# An antibody Fv against a DUF1289 domain-containing protein from Rhizobiaceae

Target: MHASKILSPCSGVCTIAGEDTPFAGHCIGCGRSLDEIGDWRDLDNDARAKIMSTLPGRLRRAGFAVPNILKEAIAP

Starting Fv, each chain numbered sequentially: VH: QVQLQQSRAELARPGASVKMSCKASGYVDADTEIQWVKQRPGQALEWIGYINLQIGYSKNNQKFKDKATLTADKSSSTAYMQLSSLTSDDSAVYYCARDYEQGEYWGQGTTLTVSS VL: DIVLTQSPAILSVTPGDSVSLSCRASQSILGDLHWYQQRSHESPRLLITYARKLMSGIPSRFSGNGSGTDFTLNINSVETEDFGMYFCQQERNHTTTFGGGTKLEIK

Here is the predicted structure of the unmutated complex.
């Protein structure tokens, strides 16, 4: 088994929605929660990929754009 | 036109297993997830889990980990839920649901009756 | 596990009344709280997502507020089609819990 690059849905700049907003505690760019962002390094890439597959739906429901790079990252 | 069509009502005996289906019609892509929800008569909604229809990733509520098995057939855009070791507590209506665009869509429900 | 407690369990009102339904979370879920309506013999319908975002096609007499642990669904001037069950749902970290529900019934 060889080491894999850490998967990330983020472009390196995260903006967390404020507590008085609809998407509070989530990154408005990638959709991850603060808990998920904080735990990200401790996950393996299989767990990361499963979470990434859920992010487009979160973003759409919250009214944010789904970046094409995220859609491509979860494509089979 | 996005729709979810669920399989017909099931009647089963205690200890048996049943497999019910939820067919997605309309647009399906790599992030399409099917949620499964249980509702006993007059009771609250209870989340069972979800499955991604194309990739097959799933997550179950811990309560249903040994009760419900979620699978998907991407060629037919159909999600399946198998319930095992049935008891009367499994008698309920089971719904599937999905998001599409800014909307949320629900199947009509499948009623399971478990009786001896 | 996060527990959602809805109150009251039953709310009896006359059409035209304005009402508030409560949902309390056992721990902070920030804004990850959603509201559903279920009329008799129907599938649930999402009314409000992320505590306060009204879904398309839902009448403006419905509104939501709250964050953290205390959330409220408001119905201004209840109409006859509004009677039924109301559930709150949390989905923090893509893990879902529903509240026990509030039955809105005609007085």
């Amino acid at each position: 088994m060889h080491a894999s690059k850490i998967l990330s849905p983020c472009s390196g700049v995260c903006t967390i929605a404020g507590e008085d907003t609809p998407f509070a505690g989530h990154c408005i760019g990638c959709g991850r929660s603060l808990d998920e962002i904080g735990d990200w390094r401790d996950l393996d890439n299989d767990a990361r990929a499963k979470i990434m597959s859920t992010l487009p739906g979160r973003l759409r429901r919250a009214g944010f754009a789904v970046p094409n790079i995220l859609k491509e990252a979860i494509a089979p | 036109q996005v729709q979810l069509q669920q399989s017909r009502a099931e009647l089963a005996r205690p200890g048996a297993s049943v497999k019910m289906s939820c067919k997605a019609s309309g647009y399906v892509d790599a992030d399409t997830e099917i949620q499964w929800v249980k509702q006993r008569p007059g009771q609250a909604l209870e989340w069972i889990g979800y499955i991604n229809l194309q990739i097959g990733y799933s997550k179950n509520n811990q309560k249903f980990k040994d009760k419900a098995t979620l699978t998907a057939d991407k060629s037919s855009s159909t999600a399946y839920m198998q319930l095992s070791s049935l008891t009367s507590d499994d008698s309920a209506v089971y719904y599937c649901a999905r998001d599409y665009e800014q909307g949320e869509y629900w199947g009509q429900g499948t009623t399971l009756t478990v009786s001896s | 596990d996060i527990v959602l407690t809805q109150s009251p369990a039953i709310l009896s009102v006359t059409p035209g009344d304005s009402v508030s339904l409560s949902c309390r979370a056992s721990q902070s879920i920030l804004g990850d709280l959603h509201w559903y309506q279920q009329r008799s013999h129907e599938s649930p319908r999402l009314l409000i997502t992320y505590a306060r975002k009204l879904m398309s096609g839902i009448p403006s007499r419905f509104s939501g507020n709250g964050s953290g642990t205390d959330f409220t669904l408001n119905i201004n001037s209840v109409e006859t089609e509004d009677f039924g069950m109301y559930f709150c749902q949390q989905e923090r970290n893509h893990t879902t819990t529903f509240g026990g529900g509030t039955k809105l019934e005609i007085k």

All structures and effects on binding described here were predicted by computation, not measured.

## 1. VH N52R

With N52R in CDR-H2, the modelled interaction became much weaker. VH Asn52 had only grazed the target's Ser53, and the variant had no reliable pose. A long, charged side chain may not have fitted there. The starting design remained the reference.

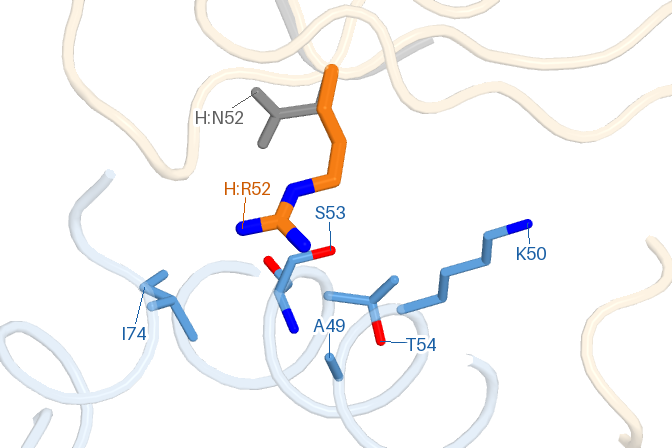
VH N52R laid onto the earlier pose near the target's Ser53 and Thr54, with the old side chain gray, the new one orange and target residues blue. Each close-up shows one of several predicted models, with close polar atoms joined by dashes; only those that persist from model to model count as bonds in the text.

## 2. VL R52T

R52T in CDR-L2 weakened the modelled interaction. VL Arg52 had hydrogen-bonded to the backbone of the target's Asp20 and lain against Asp20 and Pro22. Threonine was probably too short to reach this loop, although the variant's pose was too uncertain to tell.

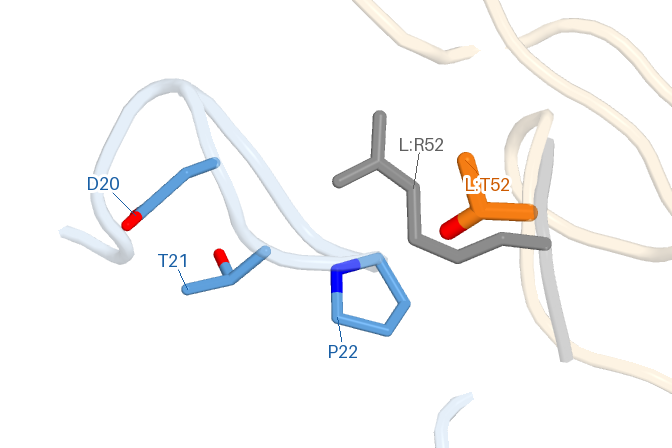
VL R52T beside the target's Asp20, Thr21 and Pro22.

## 3. VL H94N

The modelled interaction was weaker after H94N in CDR-L3. Like histidine, VL Asn94 rested on the target's Thr54, and it added hydrogen bonds to Thr54 and Arg58. However, VL Arg52 lost its bond to the target's Asp20 and VH Tyr57 left Ser53, losses that may have outweighed the gains.

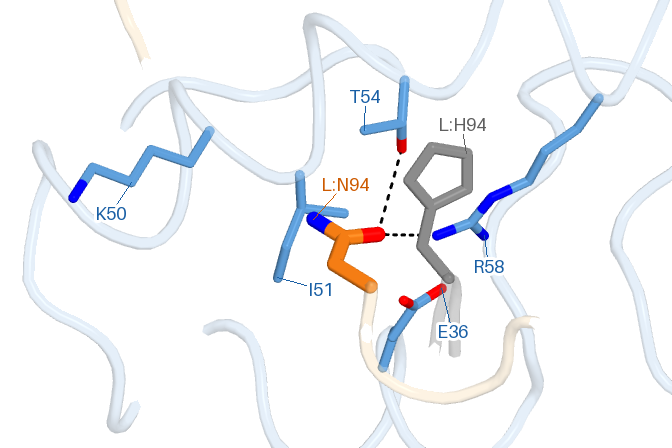
VL H94N with the target's Ile51, Thr54 and Arg58.

## 4. VL N93S

N93S in CDR-L3 left the modelled interaction far weaker. VL Asn93 had hydrogen-bonded to the target's Ser33 and packed against Glu36. No dependable pose emerged with serine, which is also polar but perhaps lacked the amide's reach.

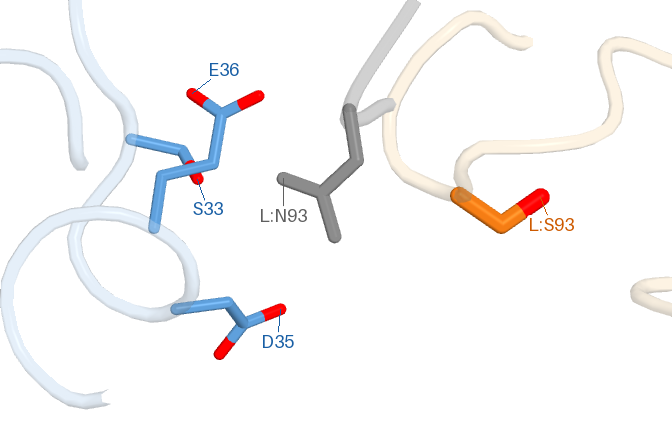
VL N93S laid onto the earlier pose near the target's Ser33, Asp35 and Glu36.

## 5. VL K53Y

K53Y in CDR-L2 sharply weakened the modelled interaction. VL Lys53 had lain against the target's Ala62, whereas the tyrosine variant could not be placed with confidence. A rigid ring may have fitted poorly where a flexible chain had been.

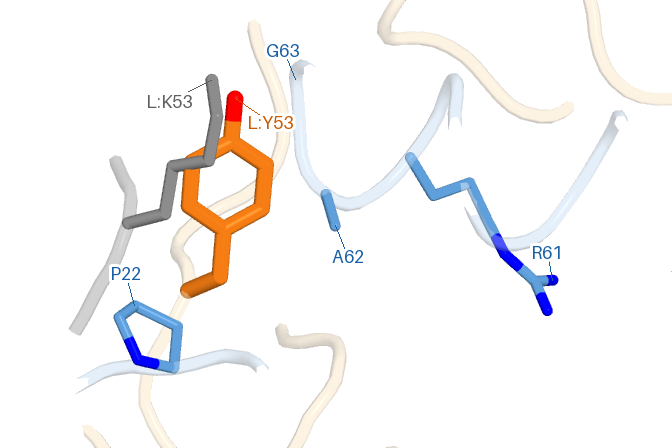
VL K53Y near the target's Arg61, Ala62 and Gly63.

## 6. VH D31S and E33V

Together, D31S and E33V in CDR-H1 strengthened the modelled interaction. VH Ser31 stayed on the target's Pro56 and replaced aspartate's salt bridge to Arg60 with a hydrogen bond. VH Val33 packed on the target's Ser53, whereas glutamate had touched Thr54.

Nearby, VH Tyr50 gained a hydrogen bond to the backbone of the target's Lys50, VH Asn52 bonded to Ser53, and VH Asp99 switched its salt bridge from Arg61 to Arg60. Shedding these negative charges may have let VH settle better on the helix, but this variant could not separate the edits. It became the reference.

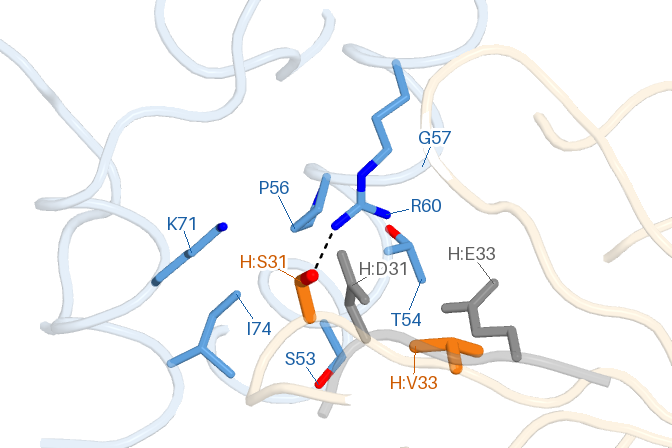
VH D31S and E33V with the target's Ser53, Thr54, Pro56 and Arg60.

## 7. VL K53L and H94N

Combining K53L and H94N left the modelled interaction essentially unchanged. VL Leu53 kept the contact with the target's Ala62 and added Pro22. VL His94 had by now bonded to the target's Glu36 and packed on Ile51, while asparagine only brushed the surface. Leucine's gain may have offset that loss, but neither edit was tested alone on this reference, and neither was kept.

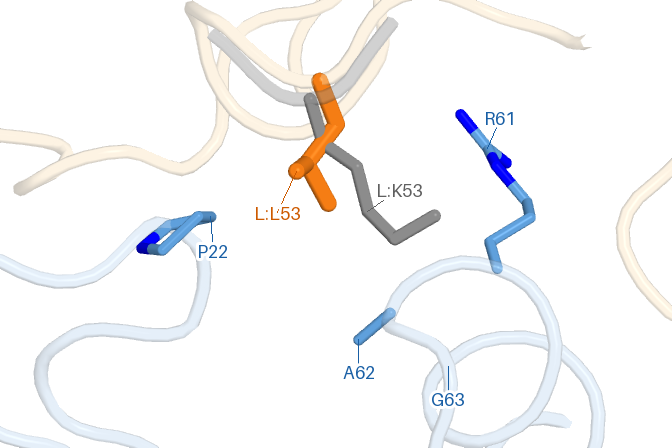
VL K53L with the target's Pro22, Arg61 and Ala62.

## 8. VL K53R

The modelled interaction grew stronger with K53R. VL Arg53 still lay against the target's Ala62 and also hydrogen-bonded to the backbone of Arg61, plausibly because its guanidinium group offered more reach and more donors than lysine's amine. Across the interface, VH Asp29, Ala30 and Ser31 gained packing on the target's Lys71. This variant became the reference.

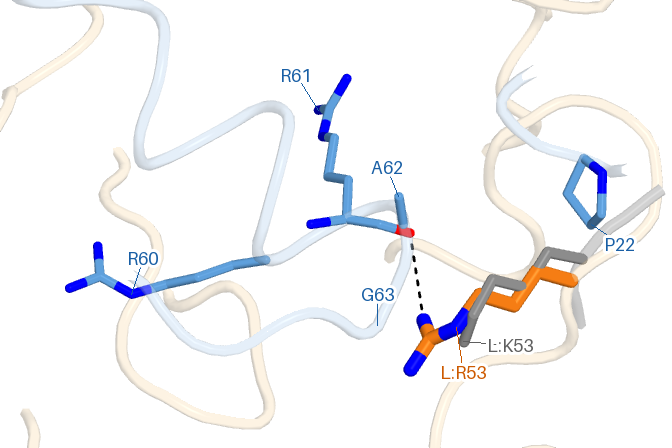
VL K53R beside the target's Arg61 and Ala62.

## 9. VL R53Y

R53Y made the modelled interaction much weaker. VL Tyr53 touched the target's Gly63, giving up both Ala62 and the backbone bond to Arg61. Tyrosine had now fared badly against both lysine and arginine, which suggested that the site preferred a flexible, nonaromatic side chain.

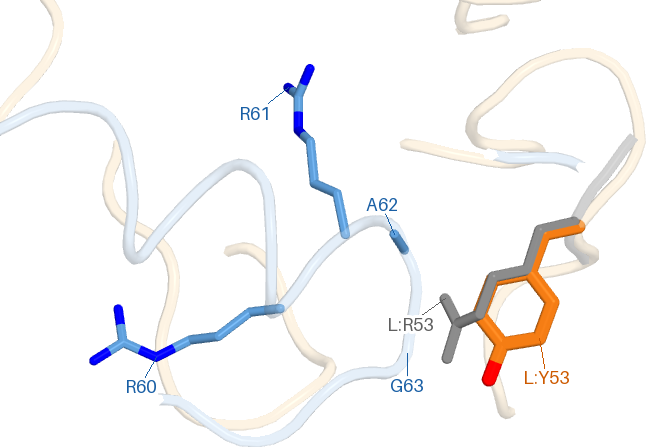
VL R53Y near the target's Arg61, Ala62 and Gly63.

## 10. VH S58T

S58T in CDR-H2 made no appreciable difference to the modelled interaction. Serine and threonine alike scarcely reached the target's Lys50, so the added methyl group probably had nothing to engage. VH Ser58 was retained.

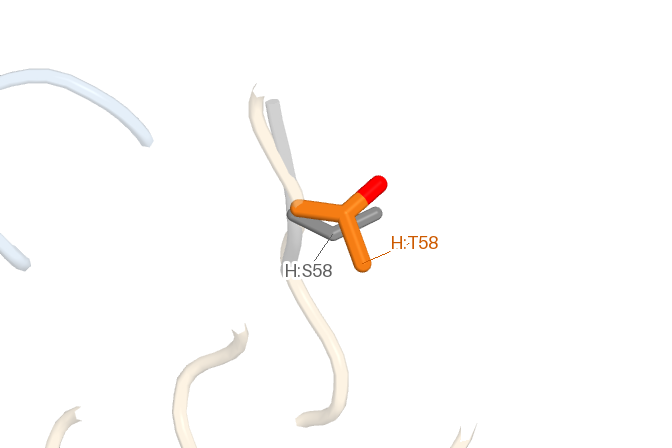
VH S58T, with no target residue close enough to be drawn.

## 11. VH D99E

After D99E in CDR-H3, the modelled interaction held steady. VH Asp99 had formed a salt bridge with the target's Arg60, while the longer glutamate paired with Arg61 and packed on Gly57. One ion pair apparently substituted for the other, and the reference kept aspartate.

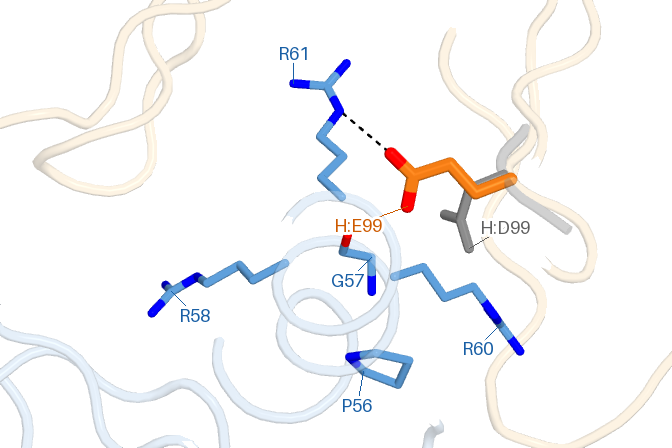
VH D99E with the target's Gly57, Arg60 and Arg61.

## 12. VH V33N

V33N weakened the modelled interaction. VH Val33 had packed on the target's Ser53, whereas asparagine hydrogen-bonded to that residue's backbone. VH Asn52 lost its own bond to Ser53, and VH Ala30 and Ser31 left the target's Lys71. A small nonpolar group seemed more useful here than a polar one that might disturb its neighbour's bond.

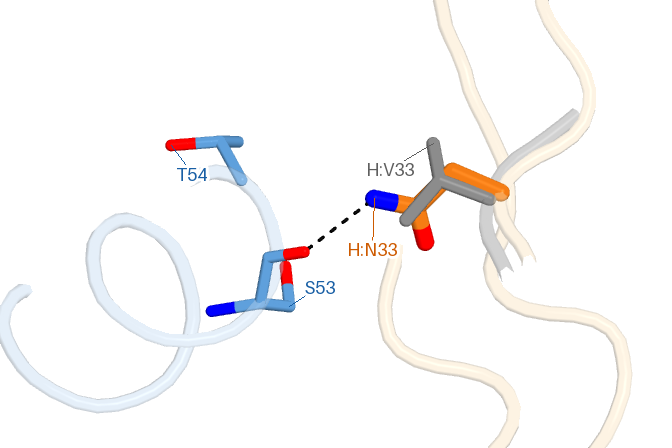
VH V33N beside the target's Ser53 and Thr54.

## 13. VH I55L

The modelled interaction was about as strong with I55L in CDR-H2 as without it. VH Leu55 touched the target's Ile74 as well as Ala75, which isoleucine had already reached. VH Ala30 meanwhile lost Ile74 and Lys71, so packing may simply have been redistributed. The edit was not kept.

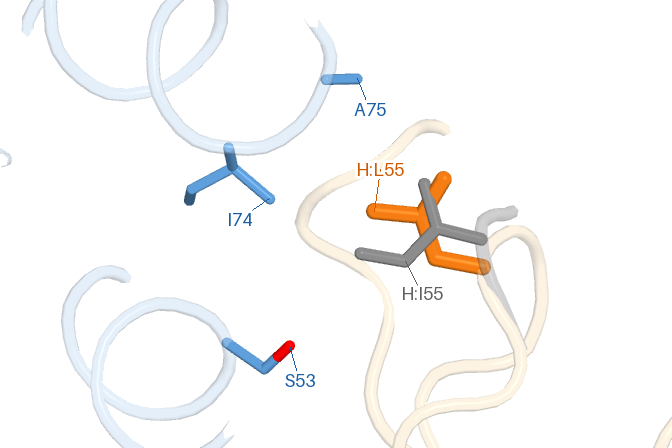
VH I55L with the target's Ile74 and Ala75.

## 14. VH N52R

On the current reference, N52R greatly weakened the modelled interaction. VH Arg52 lay against the target's Ser53 without asparagine's hydrogen bond. VH Val33 lost its packing there, and VH Asp29 lost a salt bridge to the target's Lys71. New contacts, including a salt bridge from VH Lys59 to the target's Asp46, did not compensate. Since arginine had also been costly before the Ser53 bond existed, its bulk or charge was probably part of the problem.

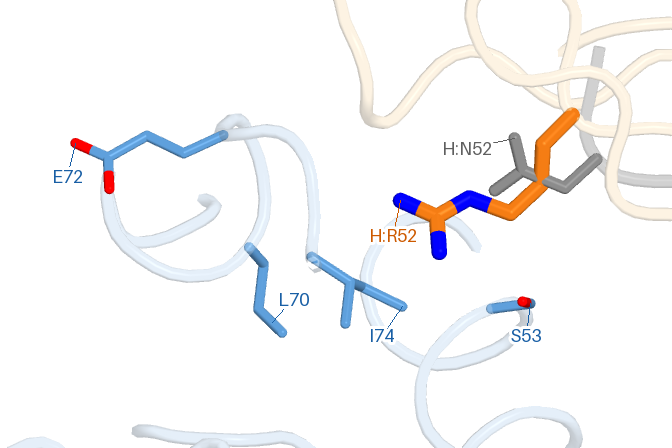
VH N52R near the target's Ser53, Glu72 and Ile74.

## 15. VH S31D

Restoring aspartate through S31D gave a weaker modelled interaction. VH Asp31 kept the packing on the target's Pro56 and regained the salt bridge to Arg60, but VH residues 29 to 31 lost their hold on Lys71. Neutral serine may have seated the loop better beside the acidic VH Asp29. The reversal supported a contribution from serine in variant 6.

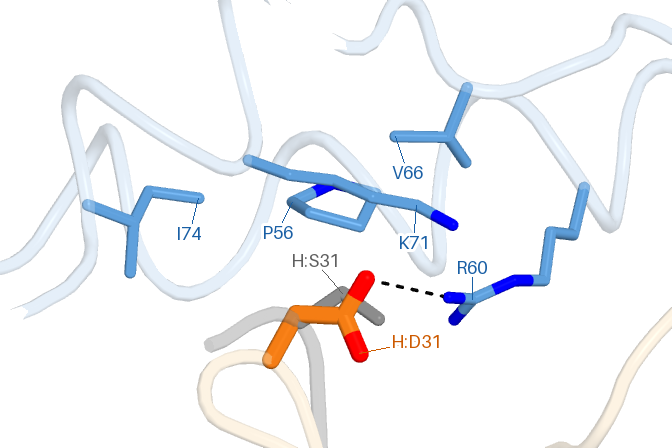
VH S31D with the target's Pro56, Arg60 and Lys71.

## 16. VH Y57V

Y57V in CDR-H2 strengthened the modelled interaction. VH Tyr57 had packed on the target's Ala49, and valine engaged both Ala49 and Lys50. Its compact, branched side chain probably sat more closely against the helix than the ring had. This variant became the reference.

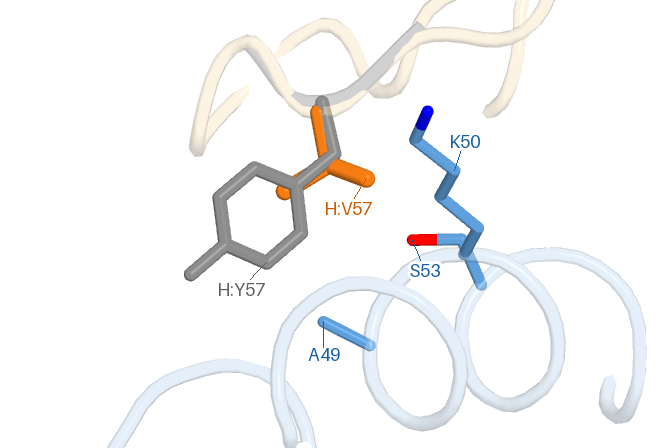
VH Y57V with the target's Ala49, Lys50 and Ser53.

## 17. VL D32K

With D32K in CDR-L1, the modelled interaction was far weaker. VL Asp32 had packed against the target's His26 and hydrogen-bonded to it. The lysine variant had no trustworthy pose, perhaps because a short hydrogen-bond acceptor had given way to a long cation near the target's Arg58.

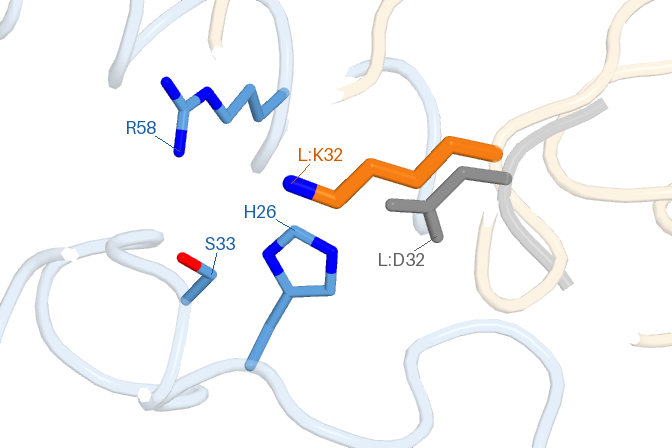
VL D32K laid onto the earlier pose near the target's His26, Ser33 and Arg58.

## The resulting design

Variant 16 was the best overall, carrying VH D31S, E33V and Y57V with VL K53R. Its modelled interaction was much stronger than the starting design's, and its interface was predicted with confidence.

Final Fv: VH: QVQLQQSRAELARPGASVKMSCKASGYVDASTVIQWVKQRPGQALEWIGYINLQIGVSKNNQKFKDKATLTADKSSSTAYMQLSSLTSDDSAVYYCARDYEQGEYWGQGTTLTVSS VL: DIVLTQSPAILSVTPGDSVSLSCRASQSILGDLHWYQQRSHESPRLLITYARRLMSGIPSRFSGNGSGTDFTLNINSVETEDFGMYFCQQERNHTTTFGGGTKLEIK

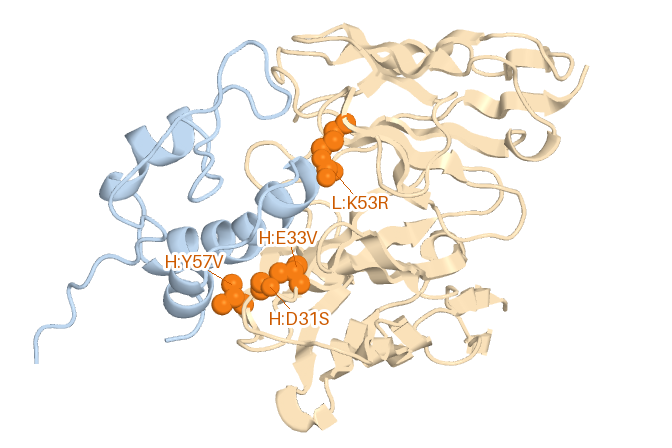
The final complex, with the target pale blue, the binder pale orange and side chains that differ from the start as orange spheres.

## What the predictions favored

The target's Arg61 lay at the heart of the modelled interface, forming salt bridges with VH Glu104 and VL Glu91 and hydrogen bonds with VL His34, Tyr36 and Gln89. Those partners were never varied. At VH 99, either acidic residue served, pairing with the target's Arg60 or Arg61.

Along the target's helical surface from Ala49 to Arg60, the predictions favored compact, uncharged side chains in VH: serine at 31, valine at 33 and 57, and asparagine at 52. VH Asp29 paired with the target's Lys71, while VH 55 and 58 tolerated conservative edits.

In VL, they favored arginines at 52 and 53, which reached the backbone of the target's Asp20 and Arg61, and aspartate at 32 for His26. VL His94 was worth keeping. So was VL Asn93 on the evidence of the starting design, although it made no clear contact in the final model.

The predictions disfavored arginine at VH 52, tyrosine at VL 53, lysine at VL 32, and shortening VL 52 or 93. A new hydrogen bond or salt bridge was not enough in itself: at VH 31, VH 33 and VL 94, such gains came with losses elsewhere and a weaker modelled interaction.